# Redesigning a Minibinder Against a Trimethylguanosine Synthase-like Protein, Swap by Swap

The target was a trimethylguanosine synthase-like protein from Aphidinae, and the binder was a 91-residue minibinder.

Target sequence: MCKRVIAIDIDPEKIKLARHNAKICGVEDKIQFMVGDFFSIYRTIKADVLFMSPPWGGPGYAVNKIYSLKSMCESHFGGGFDIFKLAKTVAPNIAFHIPKNTDISECLRLAQDFGKVEIQQNIINGKLNSITAFYGNFNWSN

Starting binder sequence: MKRYRVVVKAYARDEDGNVKLVDEQTKEATEEEIRSFISRLEAIRRLYRDYFPDLEFVAIVARVYEEGDDAPLYVIEFGGDGRLVFELLRR

Here is the predicted structure of the unmutated complex.
């Protein structure tokens, strides 16, 4: 079974690193990498799996405070809730890269149509750096 | 600051392959304390055999309840493969 996987980020350096990491893991040819503003292009793409890392926003937030998804993409009403709503029109399975201190209840609110969310803790140099929230089915048994 | 009742259960497999409840704790916790607990789960999984050499880590399951509720608001499951899943039980 061949699944269409799209990874999108507005920052070309993040896409360059993501492509490099996918190459090391032997899956580069399974992922379509896109540099772009998600709000500008979401109508033109469809996938089985969407990986995304929207800007976290919010000048001066403290790491120890609870992060609200409303702060994501500061220029848009509803922030991370709005971008996730659009992401669901692109793919049934979404990987959402978010701050480590993101409000648990907000992560669960995004899961209402899925029933669950899987959290990957992204550890760099022995410290929790961020999390990736997976909505849908990410078990790729071929 | 909102407080939750959190029931944490730990499961392990013995040498005969039987899954057993090996610990159960009930605590009152804020969201920040729940997040701190979550951050320690990978260390628990990785170091488990150092503390319990005859057992294989299977899972930690934490049921999170709002004040006055008999059913969990959500469940956190952390498995032996390192997967962390939050299950929403109410909408």
């Amino acid at each position: 079974m061949c699944k269409r996987v799209i990874a999108i980020d507005i920052d070309p350096e993040k896409i360059k690193l993501a492509r490099h990491n996918a190459k090391i893991c032997g899956v580069e040819d399974k992922i379509q990498f896109m540099v772009g503003d998600f709000f500008s292009i979401y109508r033109t793409i469809k996938a089985d799996v969407l990986f995304m890392s929207p800007p976290w926003g919010g000048p001066g937030y403290a790491v120890n405070k609870i992060y609200s998804l409303k702060s994501m993409c500061e220029s848009h009403f509803g922030g991370g809730f709005d971008i996730f709503k659009l992401a669901k029109t692109v793919a049934p399975n979404i990987a959402f890269h978010i701050p480590k201190n993101t409000d648990i209840s907000e992560c669960l609110r995004l899961a209402q149509d899925f029933g669950k969310v899987e959290i990957q803790q992204n550890i760099i140099n022995g410290k929790l750096n961020s999390i990736t929230a997976f909505y849908g089915n990410f078990n790729w048994s071929n | 600051m909102k407080r939750y009742r959190v029931v944490v259960k730990a499961y392990a497999r013995d040498e005969d392959g039987n899954v057993k409840l090996v610990d159960e704790q009930t605590k009152e916790a804020t969201e920040e304390e729940i997040r701190s607990f979550i951050s320690r789960l990978e260390a628990i999984r990785r170091l488990y055999r150092d503390y319990f050499p005859d057992l294989e880590f299977v899972a930690i399951v934490a049921r999170v309840y709002e004040e006055g509720d008999d059913a969990p608001l959500y469940v956190i499951e952390f498995g032996g493969d390192g997967r962390l899943v939050f299950e929403l039980l109410r909408r």

Everything said here about structure and binding comes from computational prediction; none of it was measured.

## 1. R35K

The binder bearing R35K was predicted to engage the target less tightly than the running best, which at this point was the starting design. The running best stayed as it was. R35 sat on the binder's first helix, where its side chain rested against the target's N101. Lysine keeps the positive charge, so charge alone does not explain the drop. The model gave no reliable placement for K35, which leaves the cause open.

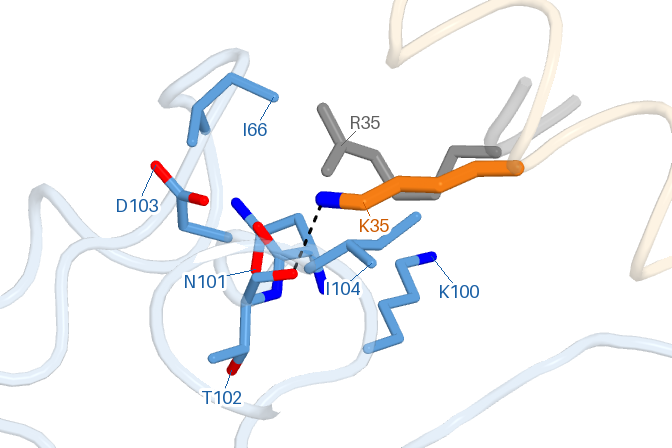
Close-up of R35K, with the old side chain in gray, the new one in orange, and target residues including N101, T102 and D103 in blue. The close-ups each come from a single predicted structure, whose polar contacts are dashed; a bond that most other predictions lack is treated as absent in the text.

## 2. R35V/Y74I/F86Y

As far as binding the target went, R35V/Y74I/F86Y was predicted to be strongly detrimental, and the design was dropped. In the running best, R35 lay against the target's N101, and Y74, on the binder's fourth strand, covered I104 and L108. F86, on the fifth strand, sat among the target's I104, V117 and I119 and paired backbone to backbone with V117. One possible reason is that tyrosine at 86 brought a polar hydroxyl to a greasy patch. The three swaps came together, though, and the new pose was too uncertain to divide the blame.

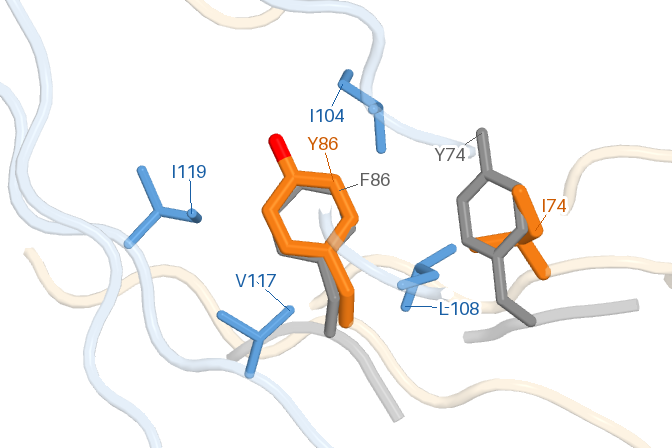
Close-up of F86Y and Y74I, with target residues I104, L108, V117 and I119.

## 3. R35K/Y74Q/F86L

What the R35K/Y74Q/F86L variant did to binding, relative to the running best, was reduce it, according to the prediction. The running best did not change. The same three binder positions were involved: R35 against the target's N101, Y74 over I104 and L108, and F86 among I104, V117 and I119. Glutamine is polar and has no ring, so it was probably a poorer cover for I104 and L108 than tyrosine. Leucine at 86 stayed greasy, but its own effect cannot be separated from the others.

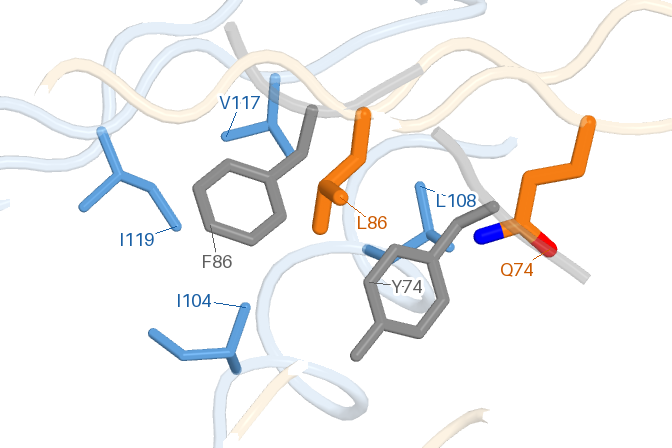
Close-up of F86L and Y74Q, with target residues I104, L108, V117 and I119.

## 4. L84D/F86M/R91P

On this prediction, L84D/F86M/R91P would make binding much weaker, so the design was not carried forward. L84, on the binder's fifth strand, lay against the target's I119 and shared a backbone-to-backbone hydrogen bond with it. F86 filled the neighboring greasy patch, while R91, in the end loop, came only marginally near Q112. Aspartate would put a negative charge beside greasy I119, a plausible source of trouble. That remains an inference, because F86M and R91P were changed at the same time.

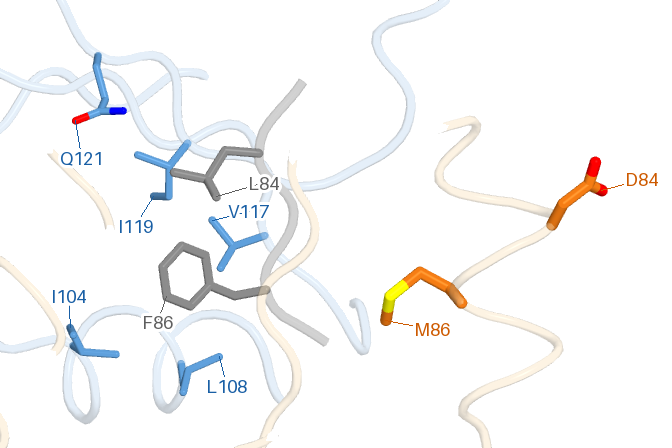
Close-up of F86M and L84D, laid onto the earlier design's pose, with target residues including V117, I119 and Q121.

## 5. L84F

Our calculations indicated that L84F strongly disfavored complex formation with the target. The running best stood. This was a single swap, so the predicted loss belongs to position 84 alone. Leucine had packed against the target's I119 while the strand backbone paired with that same residue. Phenylalanine is also greasy, so polarity is not the issue; its larger ring may have disturbed the fit in this version of the binder. Without a dependable pose for F84, that is only a suggestion.

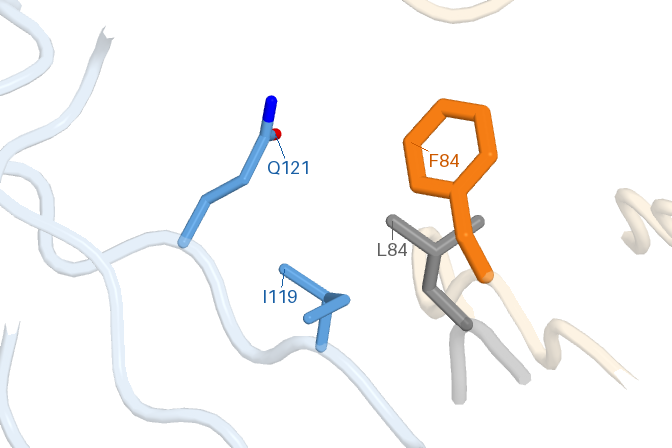
Close-up of L84F, with target residues I119 and Q121.

## 6. I38L/E87R

The binder bearing I38L/E87R was predicted to engage the target more tightly than the running best did, and it became the new running best. Binder residue 38, on the first helix, had only marginal contact with the target's I104 and Q121, and L38 kept a little of that with Q121. On the fifth strand, E87 had skirted G115 and K116, whereas R87 rested against K116. Arginine and K116 are both positive, so charge does not explain the gain. The longer side chain's packing may have helped, but the two swaps were not separated.

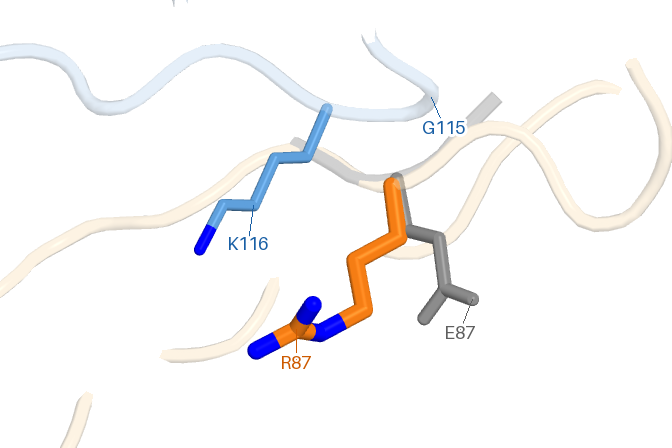
Close-up of E87R, with target residues G115 and K116.

## 7. R83Y

As far as binding the target went, R83Y was predicted to be strongly detrimental, and the running best was kept. R83, on the binder's fifth strand, had formed a salt bridge with the target's E118, packed against it, and reached the backbone of F138 with a hydrogen bond. Tyrosine carries no positive charge and cannot replace that salt bridge, which probably contributed to the loss. The model did not settle on where Y83 would go.

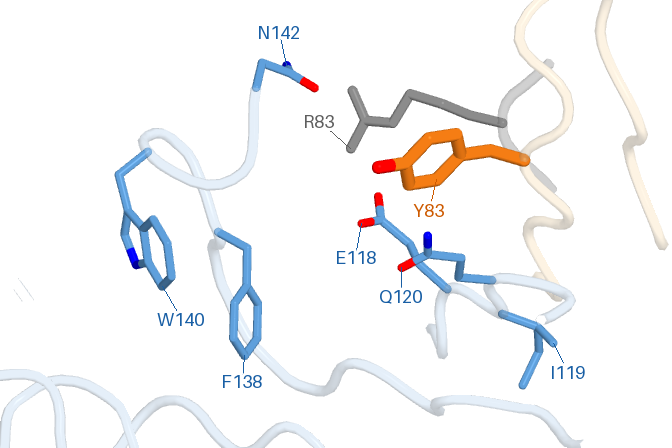
Close-up of R83Y, with target residues including E118, F138 and W140.

## 8. L84V/R87E

What the L84V/R87E variant did to binding, relative to the running best, was reduce it sharply, in the model's estimate. It was set aside. L84 had packed on the target's I119 and paired with its backbone, and R87 had packed on K116. Glutamate at 87 should suit positively charged K116 on charge alone, so simple electrostatics does not account for the result. Valine is smaller than leucine and may have covered less of I119, but neither swap was tested by itself here.

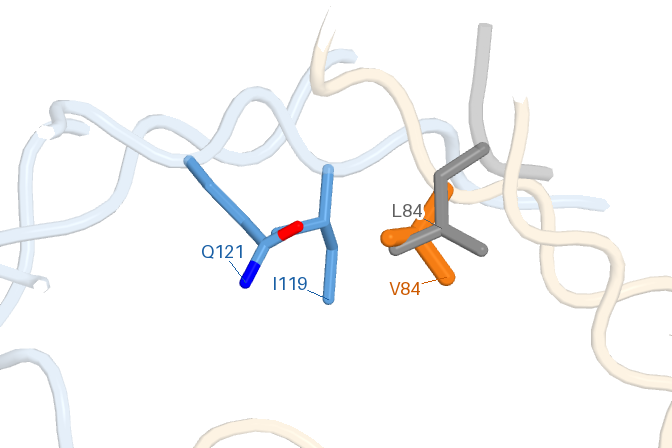
Close-up of L84V, with target residues I119 and Q121.

## 9. F86M

On this prediction, F86M would make binding stronger, and the design became the new running best. F86 had packed on the target's I104, L108, V117 and I119, with a backbone-to-backbone hydrogen bond to V117. M86 kept every one of those contacts. Nearby, the binder's I34, on the first helix, now packed on I104 as well. Methionine is greasy but flexible, which may have let it serve the same patch while leaving room for I34. As a single swap, this one earns the predicted gain itself.

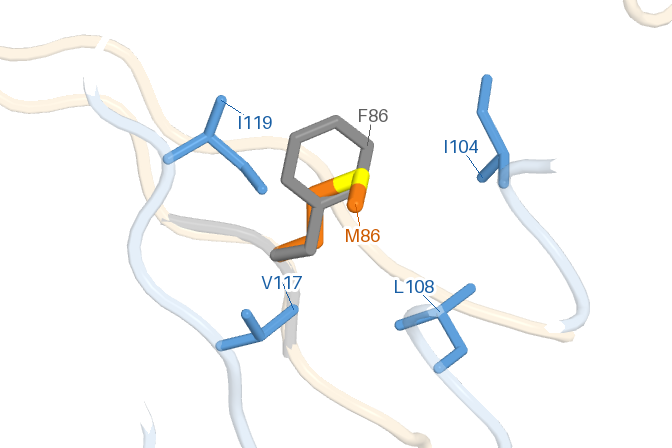
Close-up of F86M, with target residues I104, L108, V117 and I119.

## 10. I34M/L84A

Our calculations indicated that I34M/L84A strongly disfavored complex formation with the target, so the running best stayed. I34 had packed on the target's I104 from the first helix, and L84 on I119 from the fifth strand, where its backbone also paired with I119. Alanine is much smaller than leucine and would be expected to cover less of I119. How much of the loss came from I34M is unknown, since neither new side chain had a trustworthy position.

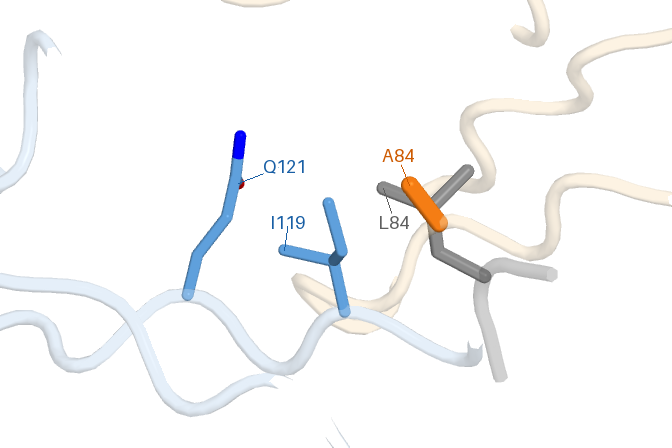
Close-up of L84A, with target residues I119 and Q121.

## 11. R35M/L38R/L88F

The binder bearing R35M/L38R/L88F was predicted to engage the target far less tightly than the running best did, and it was not kept. R35 had packed on the target's N101, and its side chain had hydrogen-bonded to the backbone of T102. The backbone of L38 had bonded to Q121. L88, on the fifth strand, had packed on L108, A111 and Q112 and paired with the backbone of G115. Methionine cannot supply arginine's charge or hydrogen bond, which may be part of the story, but three simultaneous swaps hide the main culprit.

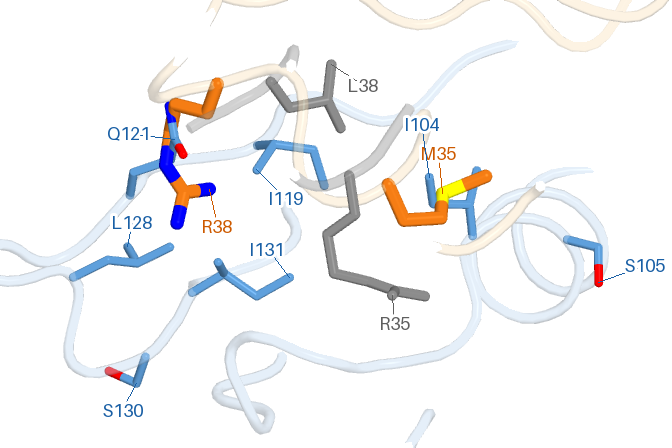
Close-up of R35M and L38R, laid onto the earlier design's pose, with target residues including I104, Q121 and L128.

## 12. E31M/S39A/R87S

As far as binding the target went, E31M/S39A/R87S was predicted to be strongly detrimental; the running best was unchanged. This time the pose could be read. E31, on the binder's first helix, had hydrogen-bonded to the backbone of the target's I104 despite sitting near like-charged D103. M31 packed on I66 and I104 but lost that bond, as its greasy side chain would suggest. S87 gave up R87's packing on K116, and R35 lost its bond to the backbone of T102. A39 kept the same faint contacts with Q121 and L128 that S39 had. The swaps' shares cannot be separated.

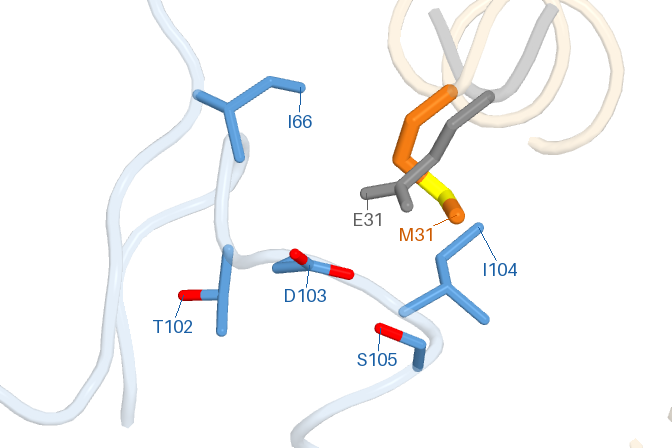
Close-up of E31M, with target residues including I66, D103 and I104.

## 13. R83F/L84Y

What the R83F/L84Y variant did to binding, relative to the running best, was essentially nothing, the model predicted. With no gain to show, it was not carried forward. F83 lost R83's salt bridge with the target's E118 but packed across E118, I119, Q120, F134 and W140. Y84 kept the backbone pairing and packing at I119 and added Q121. The binder's G82 also gained backbone pairing with Q121, while R35 lost its bond to T102. New aromatic packing may have offset the missing salt bridge, though only for the pair together.

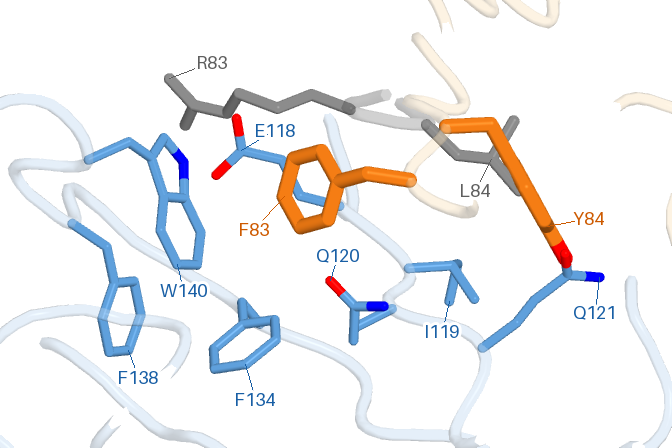
Close-up of R83F and L84Y, with target residues including E118, F134 and W140.

## 14. E31K/S39W/R83Y

On this prediction, E31K/S39W/R83Y would make binding much weaker, and the running best held. E31 had bonded to the backbone of the target's I104, S39 had grazed Q121 and L128, and R83 had held its salt bridge with E118. A lysine near negative D103 might look attractive on charge alone, so that swap does not obviously explain the drop. Losing R83's charge opposite E118 is a likelier contributor, since R83Y had also been predicted to do badly by itself. The much larger W39 remains a second suspect.

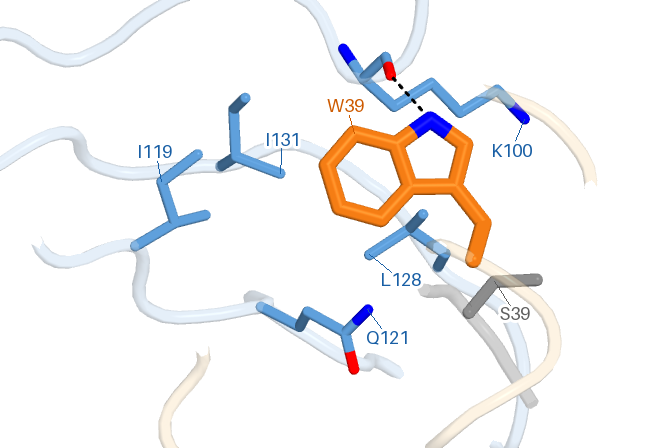
Close-up of S39W, with target residues including Q121, L128 and I131.

## 15. R35K/L84V/L88P

Our calculations indicated that R35K/L84V/L88P favored complex formation with the target, and this design became the new running best. R35 had packed on N101 and bonded to the backbone of T102. K35 instead formed a salt bridge with the target's D103, packed on I66 and D103, and paired backbone to backbone with I104. V84 preserved both contacts with I119. P88 still packed on L108, A111 and Q112 but lost the backbone bond with G115. Meanwhile E31 let go of D103 and I104. Opposite charges at K35 and D103 offer a plausible reason for the gain, although the swaps arrived as a set and R35K alone had fared worse in the starting design.

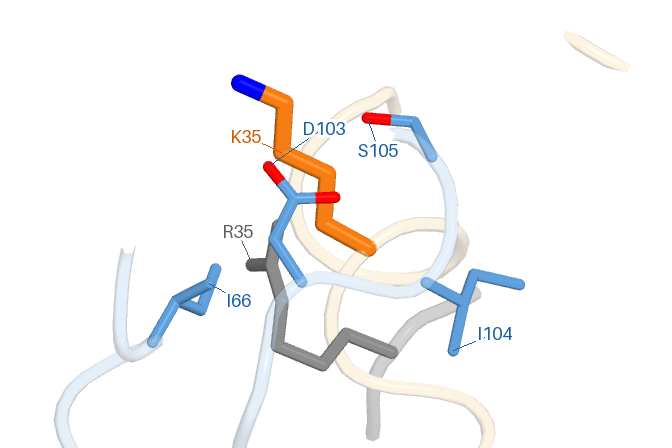
Close-up of R35K, with the old binder laid onto the new pose and target residues I66, D103, I104 and S105.

## 16. M1H/I34L

The binder bearing M1H/I34L was predicted to engage the target less tightly than the running best did, so it was left behind. Binder residue 1, in the opening loop, had no lasting target contact before or after. Residue 34 touched the target's I104 only lightly in both versions. The visible losses were elsewhere: the binder's E32 no longer packed on I66, nor Y74 on S105. Why these swaps would cause that is not clear from the contacts.

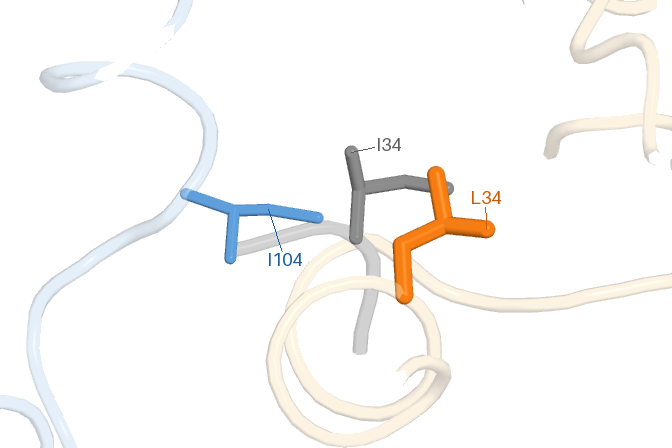
Close-up of I34L, with target residue I104.

## 17. Y74Q

As far as binding the target went, Y74Q was predicted to be strongly detrimental, and the running best remained in place. Y74, on the binder's fourth strand, had packed on the target's S105 and L108. Q74 kept L108 but lost S105. Glutamine lacks tyrosine's aromatic ring and is a poorer match for greasy L108, which probably mattered. With only one residue changed, the predicted loss can be assigned to this position.

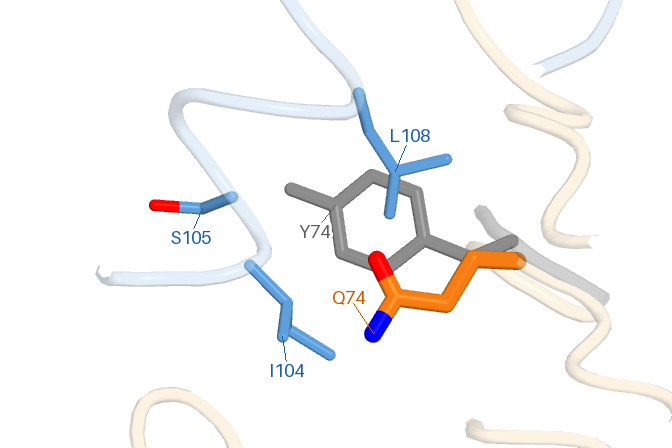
Close-up of Y74Q, with target residues I104, S105 and L108.

## 18. I34L/E42N/F78M

What the I34L/E42N/F78M variant did to binding, relative to the running best, was improve it, on the model's account, and it became the new running best. E42, on the binder's first helix, had made no steady target contact; N42 hydrogen-bonded to the target's Q121. M78, on the fourth strand, now grazed Q121, and the backbone of G82 bonded to it too. L34 still touched I104 only lightly. Some packing was lost, by E32 on I66, L38 on I104 and Y74 on S105. Asparagine and Q121 are both polar and uncharged, a sensible match, but the credit belongs to the set.

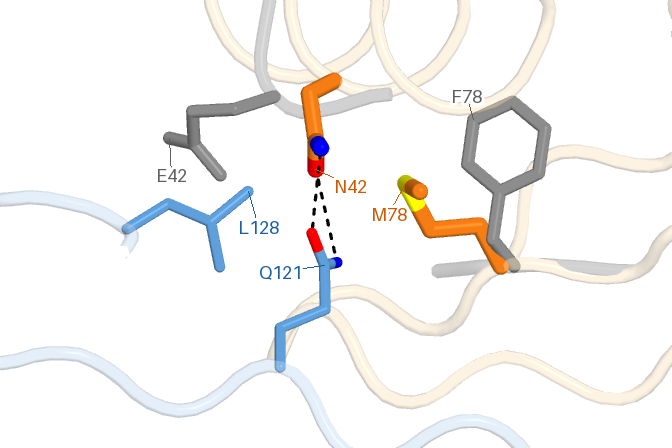
Close-up of E42N and F78M, with target residues Q121 and L128.

## The final design

The design from this last trial was the overall best, predicted to bind far more strongly than the starting one.

Final binder sequence: MKRYRVVVKAYARDEDGNVKLVDEQTKEATEEELKSFLSRLNAIRRLYRDYFPDLEFVAIVARVYEEGDDAPLYVIEMGGDGRVVMRPLRR

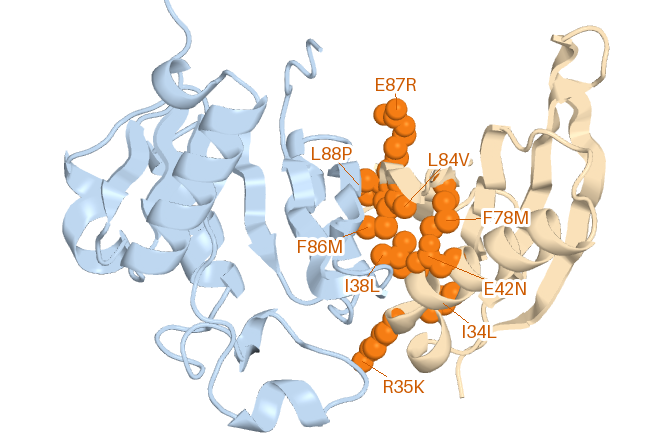
The whole final complex, with the target in pale blue, the binder in pale orange, and the side chains that differ from the start as orange spheres.

## What this target wants from a binder

The predictions favor a binder whose fifth strand pairs with the target's strand around V117 and I119, with its first helix and fourth strand closing over the sides.

Position 86 is the greasy center. Methionine, covering I104, L108, V117 and I119, was favored over phenylalanine in a direct comparison; tyrosine and leucine appeared only in losing combinations. Position 84 should stay uncharged and keep its pairing with I119. Valine and tyrosine were each tolerated in some company, while phenylalanine alone did badly, so size there depends on the neighbors.

At position 83, arginine opposite E118 is the safer choice. Tyrosine alone was costly, and phenylalanine broke even only alongside L84Y. Position 74 favors tyrosine over L108, and glutamine is best avoided.

The rest is less certain. Lysine at 35 can meet D103, but its benefit appeared only in combination. Arginine at 87, proline at 88 and asparagine at 42 also belonged to favored sets, and none was proven alone. The broad advice is to keep the center greasy, match charge at E118 and D103, protect the strand pairing, and retest any swap when its surroundings change.